Researcher: The target is a bacterial DUF4406 domain-containing protein, or possibly one domain of it.

Target sequence: MWIMISGPYTSGARSDADRQRNLDVMNEAAVEVFRRGHVPIIGVNMALPMIAVAGAQCFDELMMPVSLALTERCDAVLRVGGPSKGADDEVERFRARGALVLTRVEDVPDEAERRTAGEATGRKDEGPVAR

Starting nanobody: QVQLQESGGGLVQPGGSLRLSCAASGTIDDNSLVGWYRQAPGKERELVASIWKGDKKEYAESVEGRFTISRDNVKNTLYLQMNSLKPEDTAMYYCRDFFYNSWGQGTQVTVSS

A model of the two together, with the target as the first chain:
Amino acid sequence: MWIMISGPYTSGARSDADRQRNLDVMNEAAVEVFRRGHVPIIGVNMALPMIAVAGAQCFDELMMPVSLALTERCDAVLRVGGPSKGADDEVERFRARGALVLTRVEDVPDEAERRTAGEATGRKDEGPVAR
Amino acid sequence: QVQLQESGGGLVQPGGSLRLSCAASGTIDDNSLVGWYRQAPGKERELVASIWKGDKKEYAESVEGRFTISRDNVKNTLYLQMNSLKPEDTAMYYCRDFFYNSWGQGTQVTVSS
Repeated sequence: MWIMISGPYTSGARSDADRQRNLDVMNEAAVEVFRRGHVPIIGVNMALPMIAVAGAQCFDELMMPVSLALTERCDAVLRVGGPSKGADDEVERFRARGALVLTRVEDVPDEAERRTAGEATGRKDEGPVAR
Repeated sequence: QVQLQESGGGLVQPGGSLRLSCAASGTIDDNSLVGWYRQAPGKERELVASIWKGDKKEYAESVEGRFTISRDNVKNTLYLQMNSLKPEDTAMYYCRDFFYNSWGQGTQVTVSS
């Protein structure tokens, strides 16, 4: 699946270090989503480099609207971190179209584990017992 | 949340200079995206100058070469040096922190004979 990771960036942040910690939470979740066999998407990671090139006059055009457009293409959203209006607006876009909304990384389907489980051999500890 | 307070506005003659200040209650540093807007009577609010990523400065065409944006990371203060002022520069000037969508209350600049 293509899974949007949605969480606070500026909400609850008082400094650049706080904003970076918020990004780290989202990117840590994204790494686990990738390891489970999915494509993680973080809107802030896409918008900020675009704004850096295009300039501050493009901030309102890019910062939130890019993330909202991505909600229409991702299969699911994983909501992480604390309170955020921007993150909740993203999640609501998924709910409105009936898409999958996840709130815990542990609830993300593990495609690598399912593949491994599907390749399990008939071991001795399962004996002559049919499955 | 960041609170912003502008100062340094006033009445000035054409060709004169003013320096606006914007004091922040939070951090203004190299990774802050901050800027100055202005709104003249009957006009839309427009971005005048911005600074981000240390020293990446951008200006509206109408003020380029006359206005200089800068910041003091120790004082958490944003500045706008306005030189060669014209009557067209008459407006209410606002500072903004883009990431928090925080605005000051504004400071009036009036350029008249």

Where is the site?

Modeller: It spans the target's loop and helix residues from Y9 to R19, and a mostly helical stretch from L48 to D60. Both chains are numbered sequentially, without an antibody scheme. All structures and binding effects here are computed predictions, not measurements.

Researcher: What verdict would you give the nanobody substitutions D29→Q and V34→L?

Modeller: Favourable; predicted binding rises sharply, making this the running best. In CDR1, D29 only grazes target D16, whereas Q29 lies against target S15 and D16 and hydrogen-bonds to the D16 backbone. A longer, neutral amide plausibly suits that acidic neighbour, though the substitutions are not separated. Position 34 makes no lasting contact either way. Binder N31 now bonds to D16 through its backbone instead, and binder F99 loses touch with target R19.

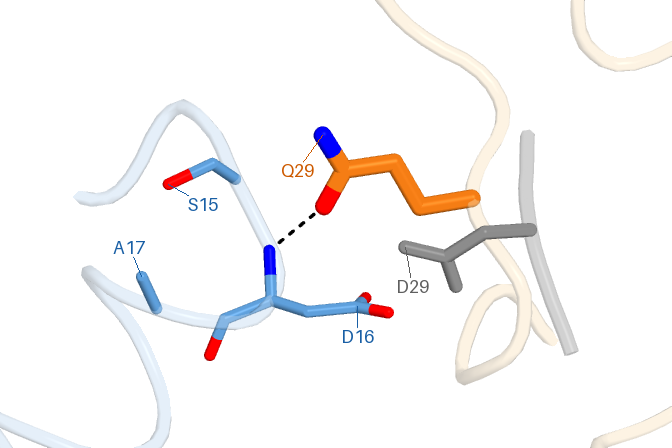
D29→Q beside target S15, D16 and A17, with the old side chain gray, the new one orange and target residues blue. Only one of the repeated predictions is pictured each time, with dashes for its possible hydrogen bonds; the text counts only contacts that most of the models share.

Researcher: Verdict on K53→L with F99→Y?

Modeller: Strongly detrimental in the prediction, with no reliable placement on the target. K53 in CDR2 has no steady contact to lose, but F99 in CDR3 nestles among target Y9, T10, L48, F59 and M63. That largely hydrophobic pocket may not accommodate an added hydroxyl.

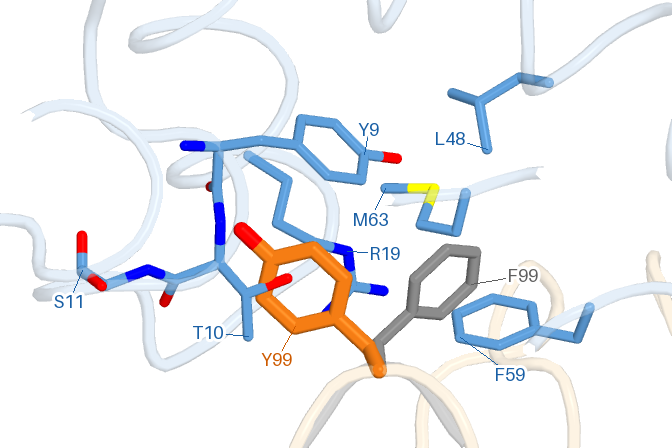
F99→Y overlaid on the earlier pose, near target Y9, T10, L48 and F59.

Researcher: Can I order N31→V with F99→M without worrying about losing binding?

Modeller: No, predicted binding drops steeply and the pose is uncertain. Valine cannot make the side-chain hydrogen bond that N31 offers target Y9 in the running best. Methionine keeps position 99 hydrophobic but lacks the flat ring. Either loss could matter.

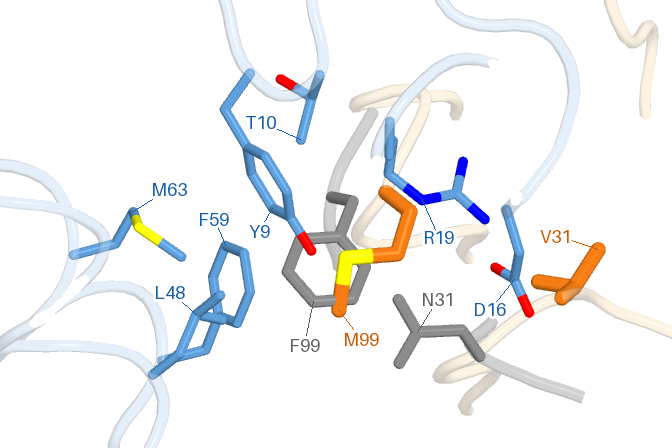
F99→M and N31→V near target Y9, D16, L48 and F59.

Researcher: Is the nanobody a worse binder after S50→G and R96→G than the running best?

Modeller: Yes, it is predicted to bind far worse, without a convincing pose. S50 in CDR2 merely brushes target A56, but R96 in CDR3 forms a salt bridge with target D60. Glycine removes that charge pairing and may also loosen both loops.

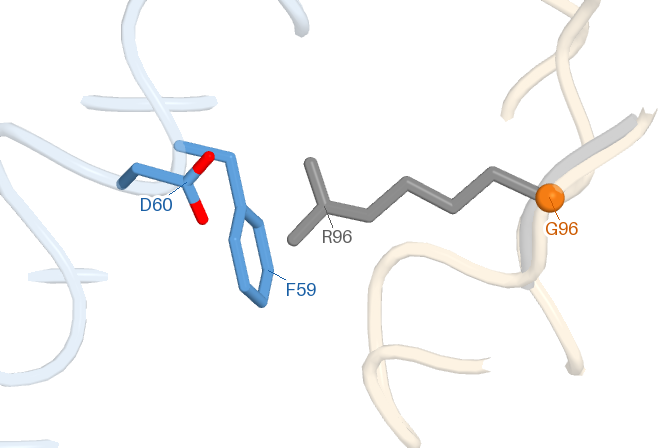
R96→G overlaid on the earlier pose, beside target F59 and D60.

Researcher: What is your verdict on W52→H with F99→Y?

Modeller: Unfavourable; modelled binding falls a long way and the docking is unresolved. W52 in CDR2 covers target L48, I51 and A52, a nonpolar patch that the smaller, more polar histidine probably covers poorly. With tyrosine again at 99, neither substitution can be singled out.

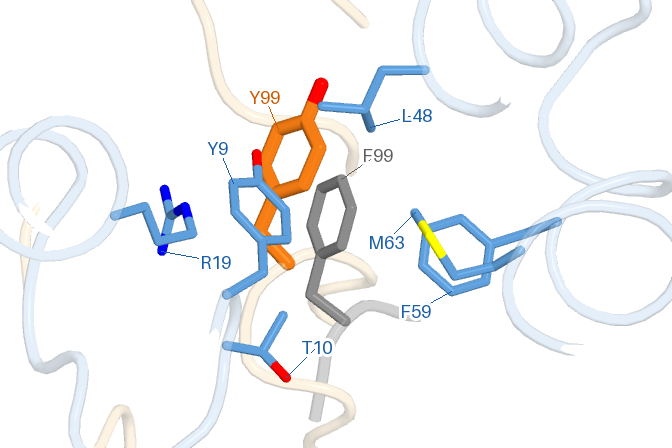
F99→Y among target Y9, T10, L48 and F59.

Researcher: And on S50→T with F98→I?

Modeller: Very detrimental, as computed, leaving no trustworthy pose. Threonine adds a methyl where serine skims target A56. F98 in CDR3 rests against target A56 and F59, and branched isoleucine may not reproduce the fit of its ring.

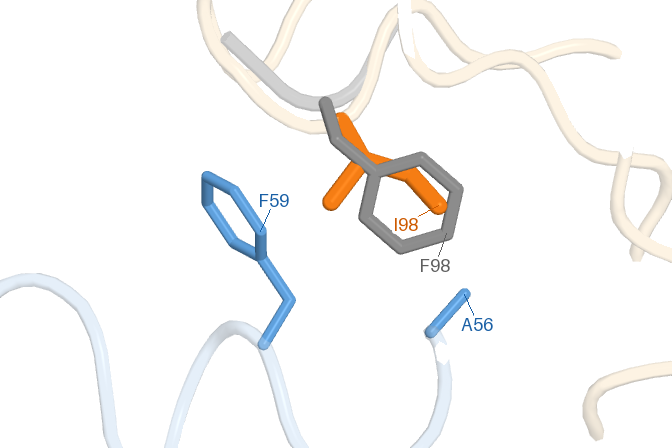
F98→I overlaid on the earlier pose, beside target A56 and F59.

Researcher: Could I order Q29→T with W52→M and keep binding?

Modeller: No, expect a large drop; the nanobody has no clear position. Threonine may be too short for glutamine's bond to the target's D16 backbone, while methionine offers the hydrophobic helix less surface than tryptophan.

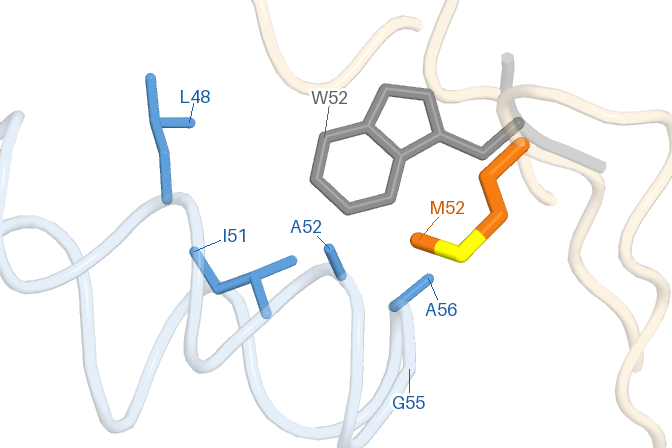
W52→M beside target L48, I51 and A52.

Researcher: Does it bind worse with E58→W and R96→H?

Modeller: Yes, much worse by prediction, with the placement in doubt. E58 in CDR2 hydrogen-bonds to the backbone of target A56, an unlikely role for bulky tryptophan. Histidine, shorter than arginine and mostly neutral, is probably a poor partner for target D60.

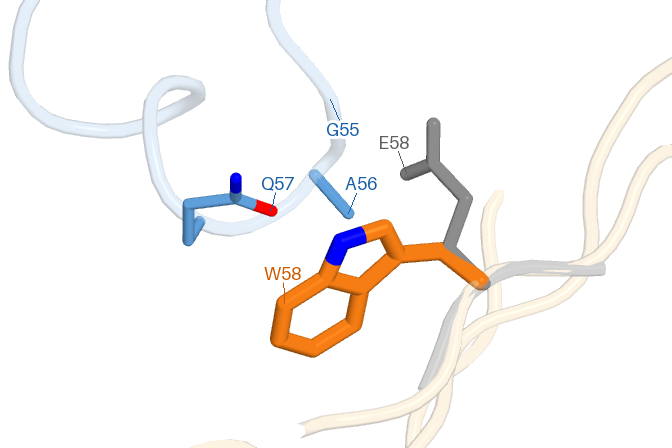
E58→W overlaid on the earlier pose, near target G55, A56 and Q57.

Researcher: How would you judge Q29→K with N31→K?

Modeller: Unfavourable; predicted binding declines heavily, and no dependable pose emerges. Lysines might seem suited to target D16, but they replace amides that hydrogen-bond to its backbone and to target Y9. Geometry may count for more than charge here.

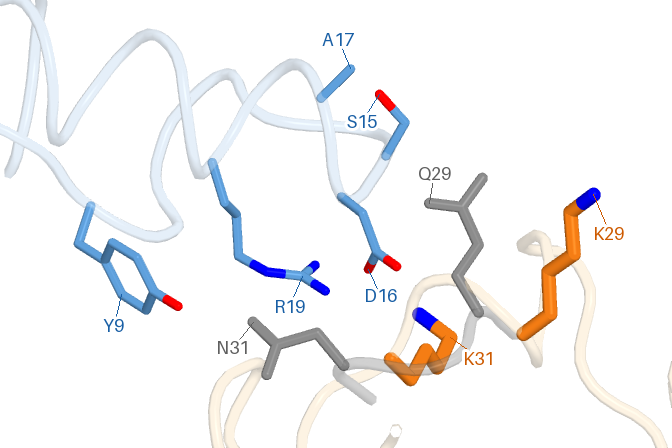
N31→K and Q29→K overlaid on the earlier pose, near target Y9, S15 and D16.

Researcher: Verdict on F99→W with Y100→I?

Modeller: Severely detrimental in the model, which cannot settle on an arrangement. Tryptophan may crowd the pocket around 99. Y100 in CDR3 leans on target T10 and hydrogen-bonds to target R19 and the A13 backbone, bonds an isoleucine side chain cannot make.

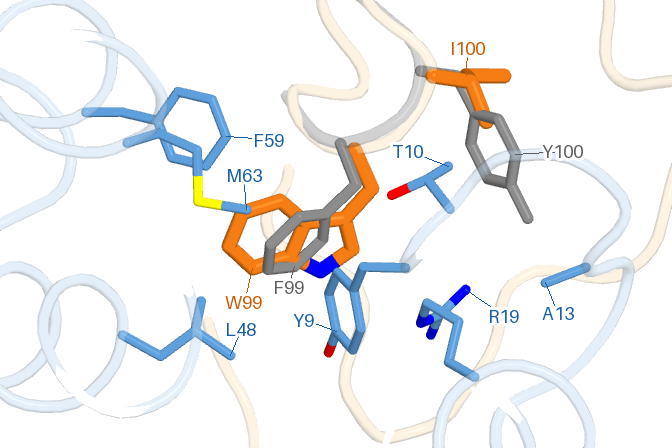
F99→W and Y100→I overlaid on the earlier pose, near target T10, A13, R19 and F59.

Researcher: Can I safely order T27→Y with Y100→E?

Modeller: No, binding is expected to fall substantially. Position 27 in CDR1 only grazes target R14 with either side chain. E100 hardly reaches target T10 and loses tyrosine's bonds to target A13 and R19, forming no salt bridge in exchange. Binder Q29 also loses its S15 contact and its bond to the D16 backbone. Tyrosine's reach and hydroxyl seem more useful here than a negative charge.

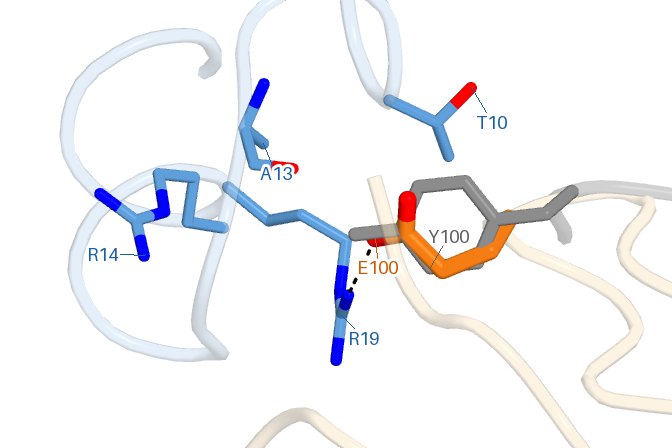
Y100→E near target T10, A13, R14 and R19.

Researcher: Is it worse than the running best after T27→S and R96→Y?

Modeller: Yes, far worse as predicted, and the pose is unreliable. Serine trims a residue with only a glancing contact to target R14. The likelier cause is that tyrosine cannot replace the salt bridge to target D60.

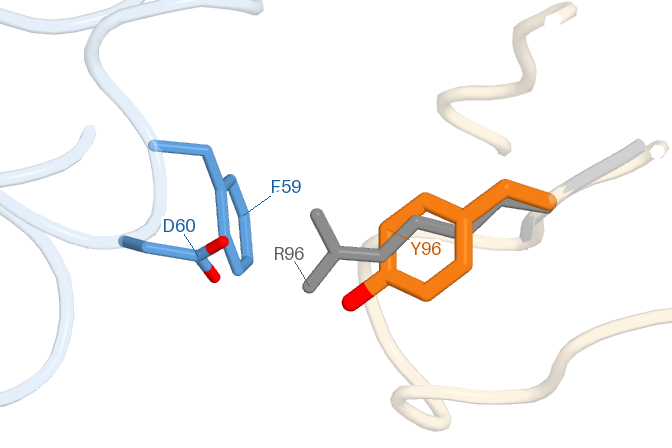
R96→Y overlaid on the earlier pose, beside target F59 and D60.

Researcher: What verdict would you give L33→N with F99→N?

Modeller: Unfavourable; computed binding plunges, with no credible docking. L33 in CDR1 sits against target A56 and F59, and F99 also touches F59. Small polar amides probably leave this hydrophobic surface poorly covered.

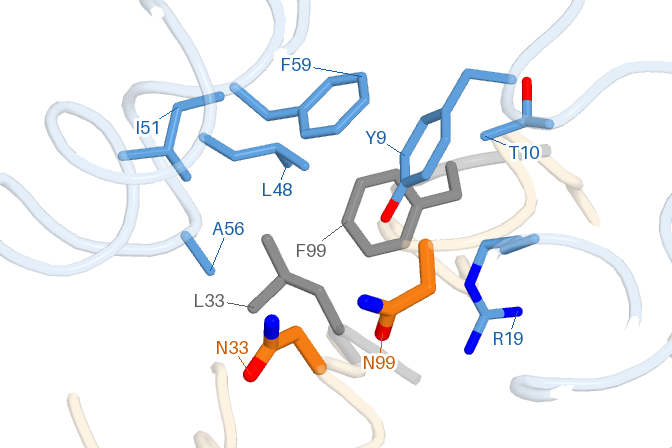
F99→N and L33→N near target Y9, L48, A56 and F59.

Researcher: Your verdict on S32→A with F99→M?

Modeller: Markedly detrimental by prediction, and the position on the target is unclear. S32 in CDR1 has only faint contact with target D16 and R19, so suspicion falls more on the missing ring at 99, though this trial does not isolate it.

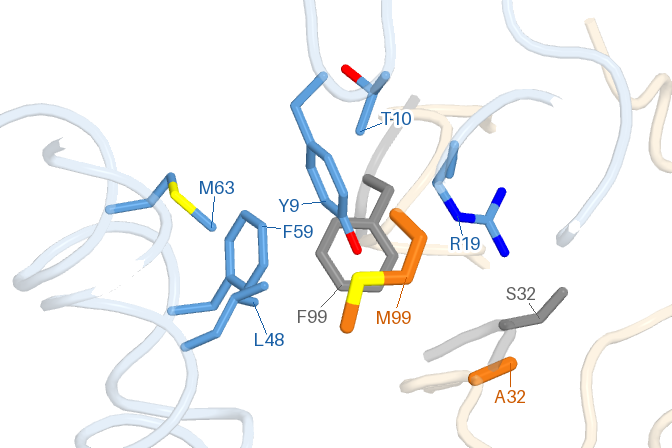
F99→M and S32→A near target Y9, R19, L48 and F59.

Researcher: Can I order Q29→K with E58→N without losing binding?

Modeller: No, a major loss is predicted, with no well-defined pose. Both positions bond to target backbone, Q29 at D16 and E58 at A56. Lysine changes the bonding group, and asparagine may fall short.

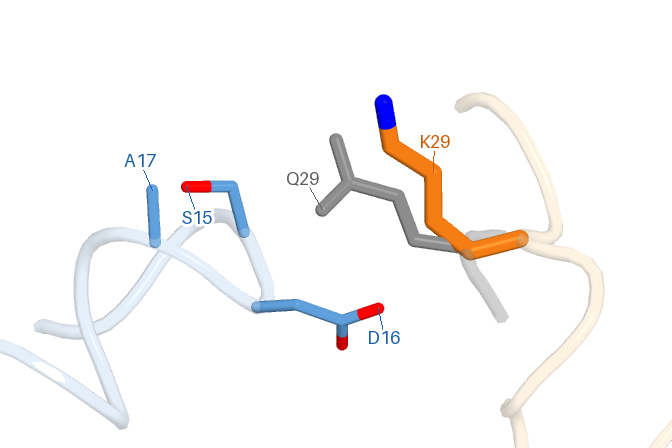
Q29→K beside target S15, D16 and A17.

Researcher: Is binding worse after L33→R and R96→N?

Modeller: Yes, modelled binding is far weaker and the arrangement uncertain. Arginine puts a charge where leucine meets nonpolar target A56 and F59, while asparagine removes the charge facing target D60. An arginine at 33 apparently cannot stand in for the one at 96.

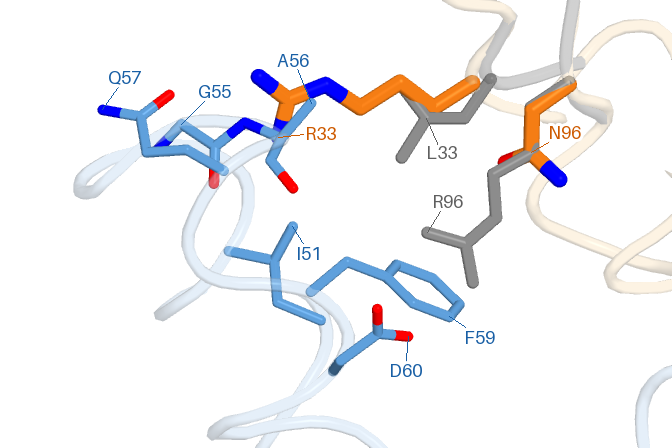
L33→R and R96→N overlaid on the earlier pose, near target A56, F59 and D60.

Researcher: How do you judge S32→D with N101→D?

Modeller: Favourable; predicted binding goes up, and this becomes the running best. Where serine scarcely meets the target, D32 forms a salt bridge with target R19, and binder N31 regains close contact with target D16. The bridge may outweigh having binder D30 and D32 near the like charge of D16. Position 101 in CDR3 has no steady contact before or after, though an indirect contribution is possible.

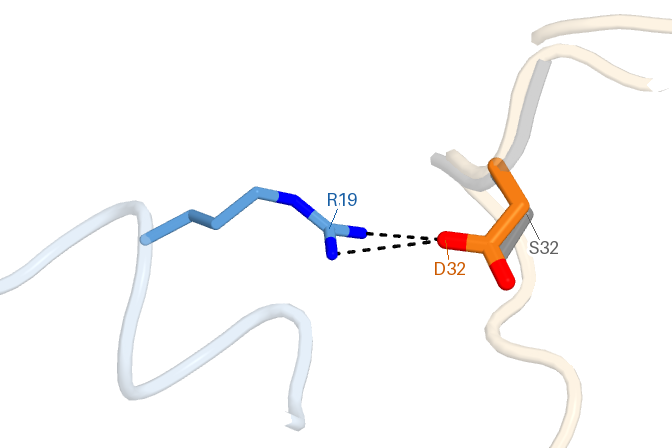
S32→D beside target R19.

Researcher: Which design is best overall?

Modeller: The one carrying D29→Q, S32→D, V34→L and N101→D. Its predicted binding is far better than the start's, with moderate confidence in the interface.

Final sequence: QVQLQESGGGLVQPGGSLRLSCAASGTIQDNDLLGWYRQAPGKERELVASIWKGDKKEYAESVEGRFTISRDNVKNTLYLQMNSLKPEDTAMYYCRDFFYDSWGQGTQVTVSS

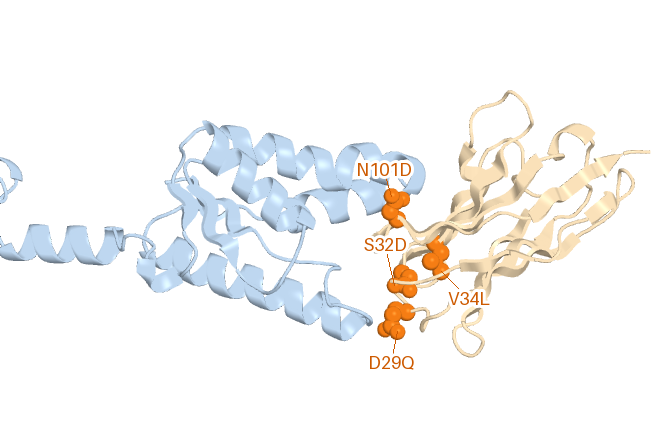
The final complex, with the target pale blue, the binder pale orange and side chains that differ from the start as orange spheres.

Researcher: What does this target want from a binder?

Modeller: The predictions favour hydrophobic cover with polar anchors around it. Binder F99 fills the pocket by target Y9, T10, L48 and F59, while L33 and F98 cover target A56 and F59. W52 covers target L48, I51 and A52, and framework L47 meets target A56 and Q57.

For anchors, they favour arginine at 96 opposite target D60, aspartate at 32 opposite target R19, tyrosine at 100 bonding to target A13 and R19, and glutamine at 29 reaching the D16 backbone. Binder N31 and K56 add hydrogen bonds.

They argue against replacing the aromatic residues, making 33 polar, removing the charge at 96 or putting lysine at 29. Since every substitution comes paired, these preferences are inferences. The predicted gains come from pairs that strengthen marginal CDR1 contacts and leave the hydrophobic core of the interface in place.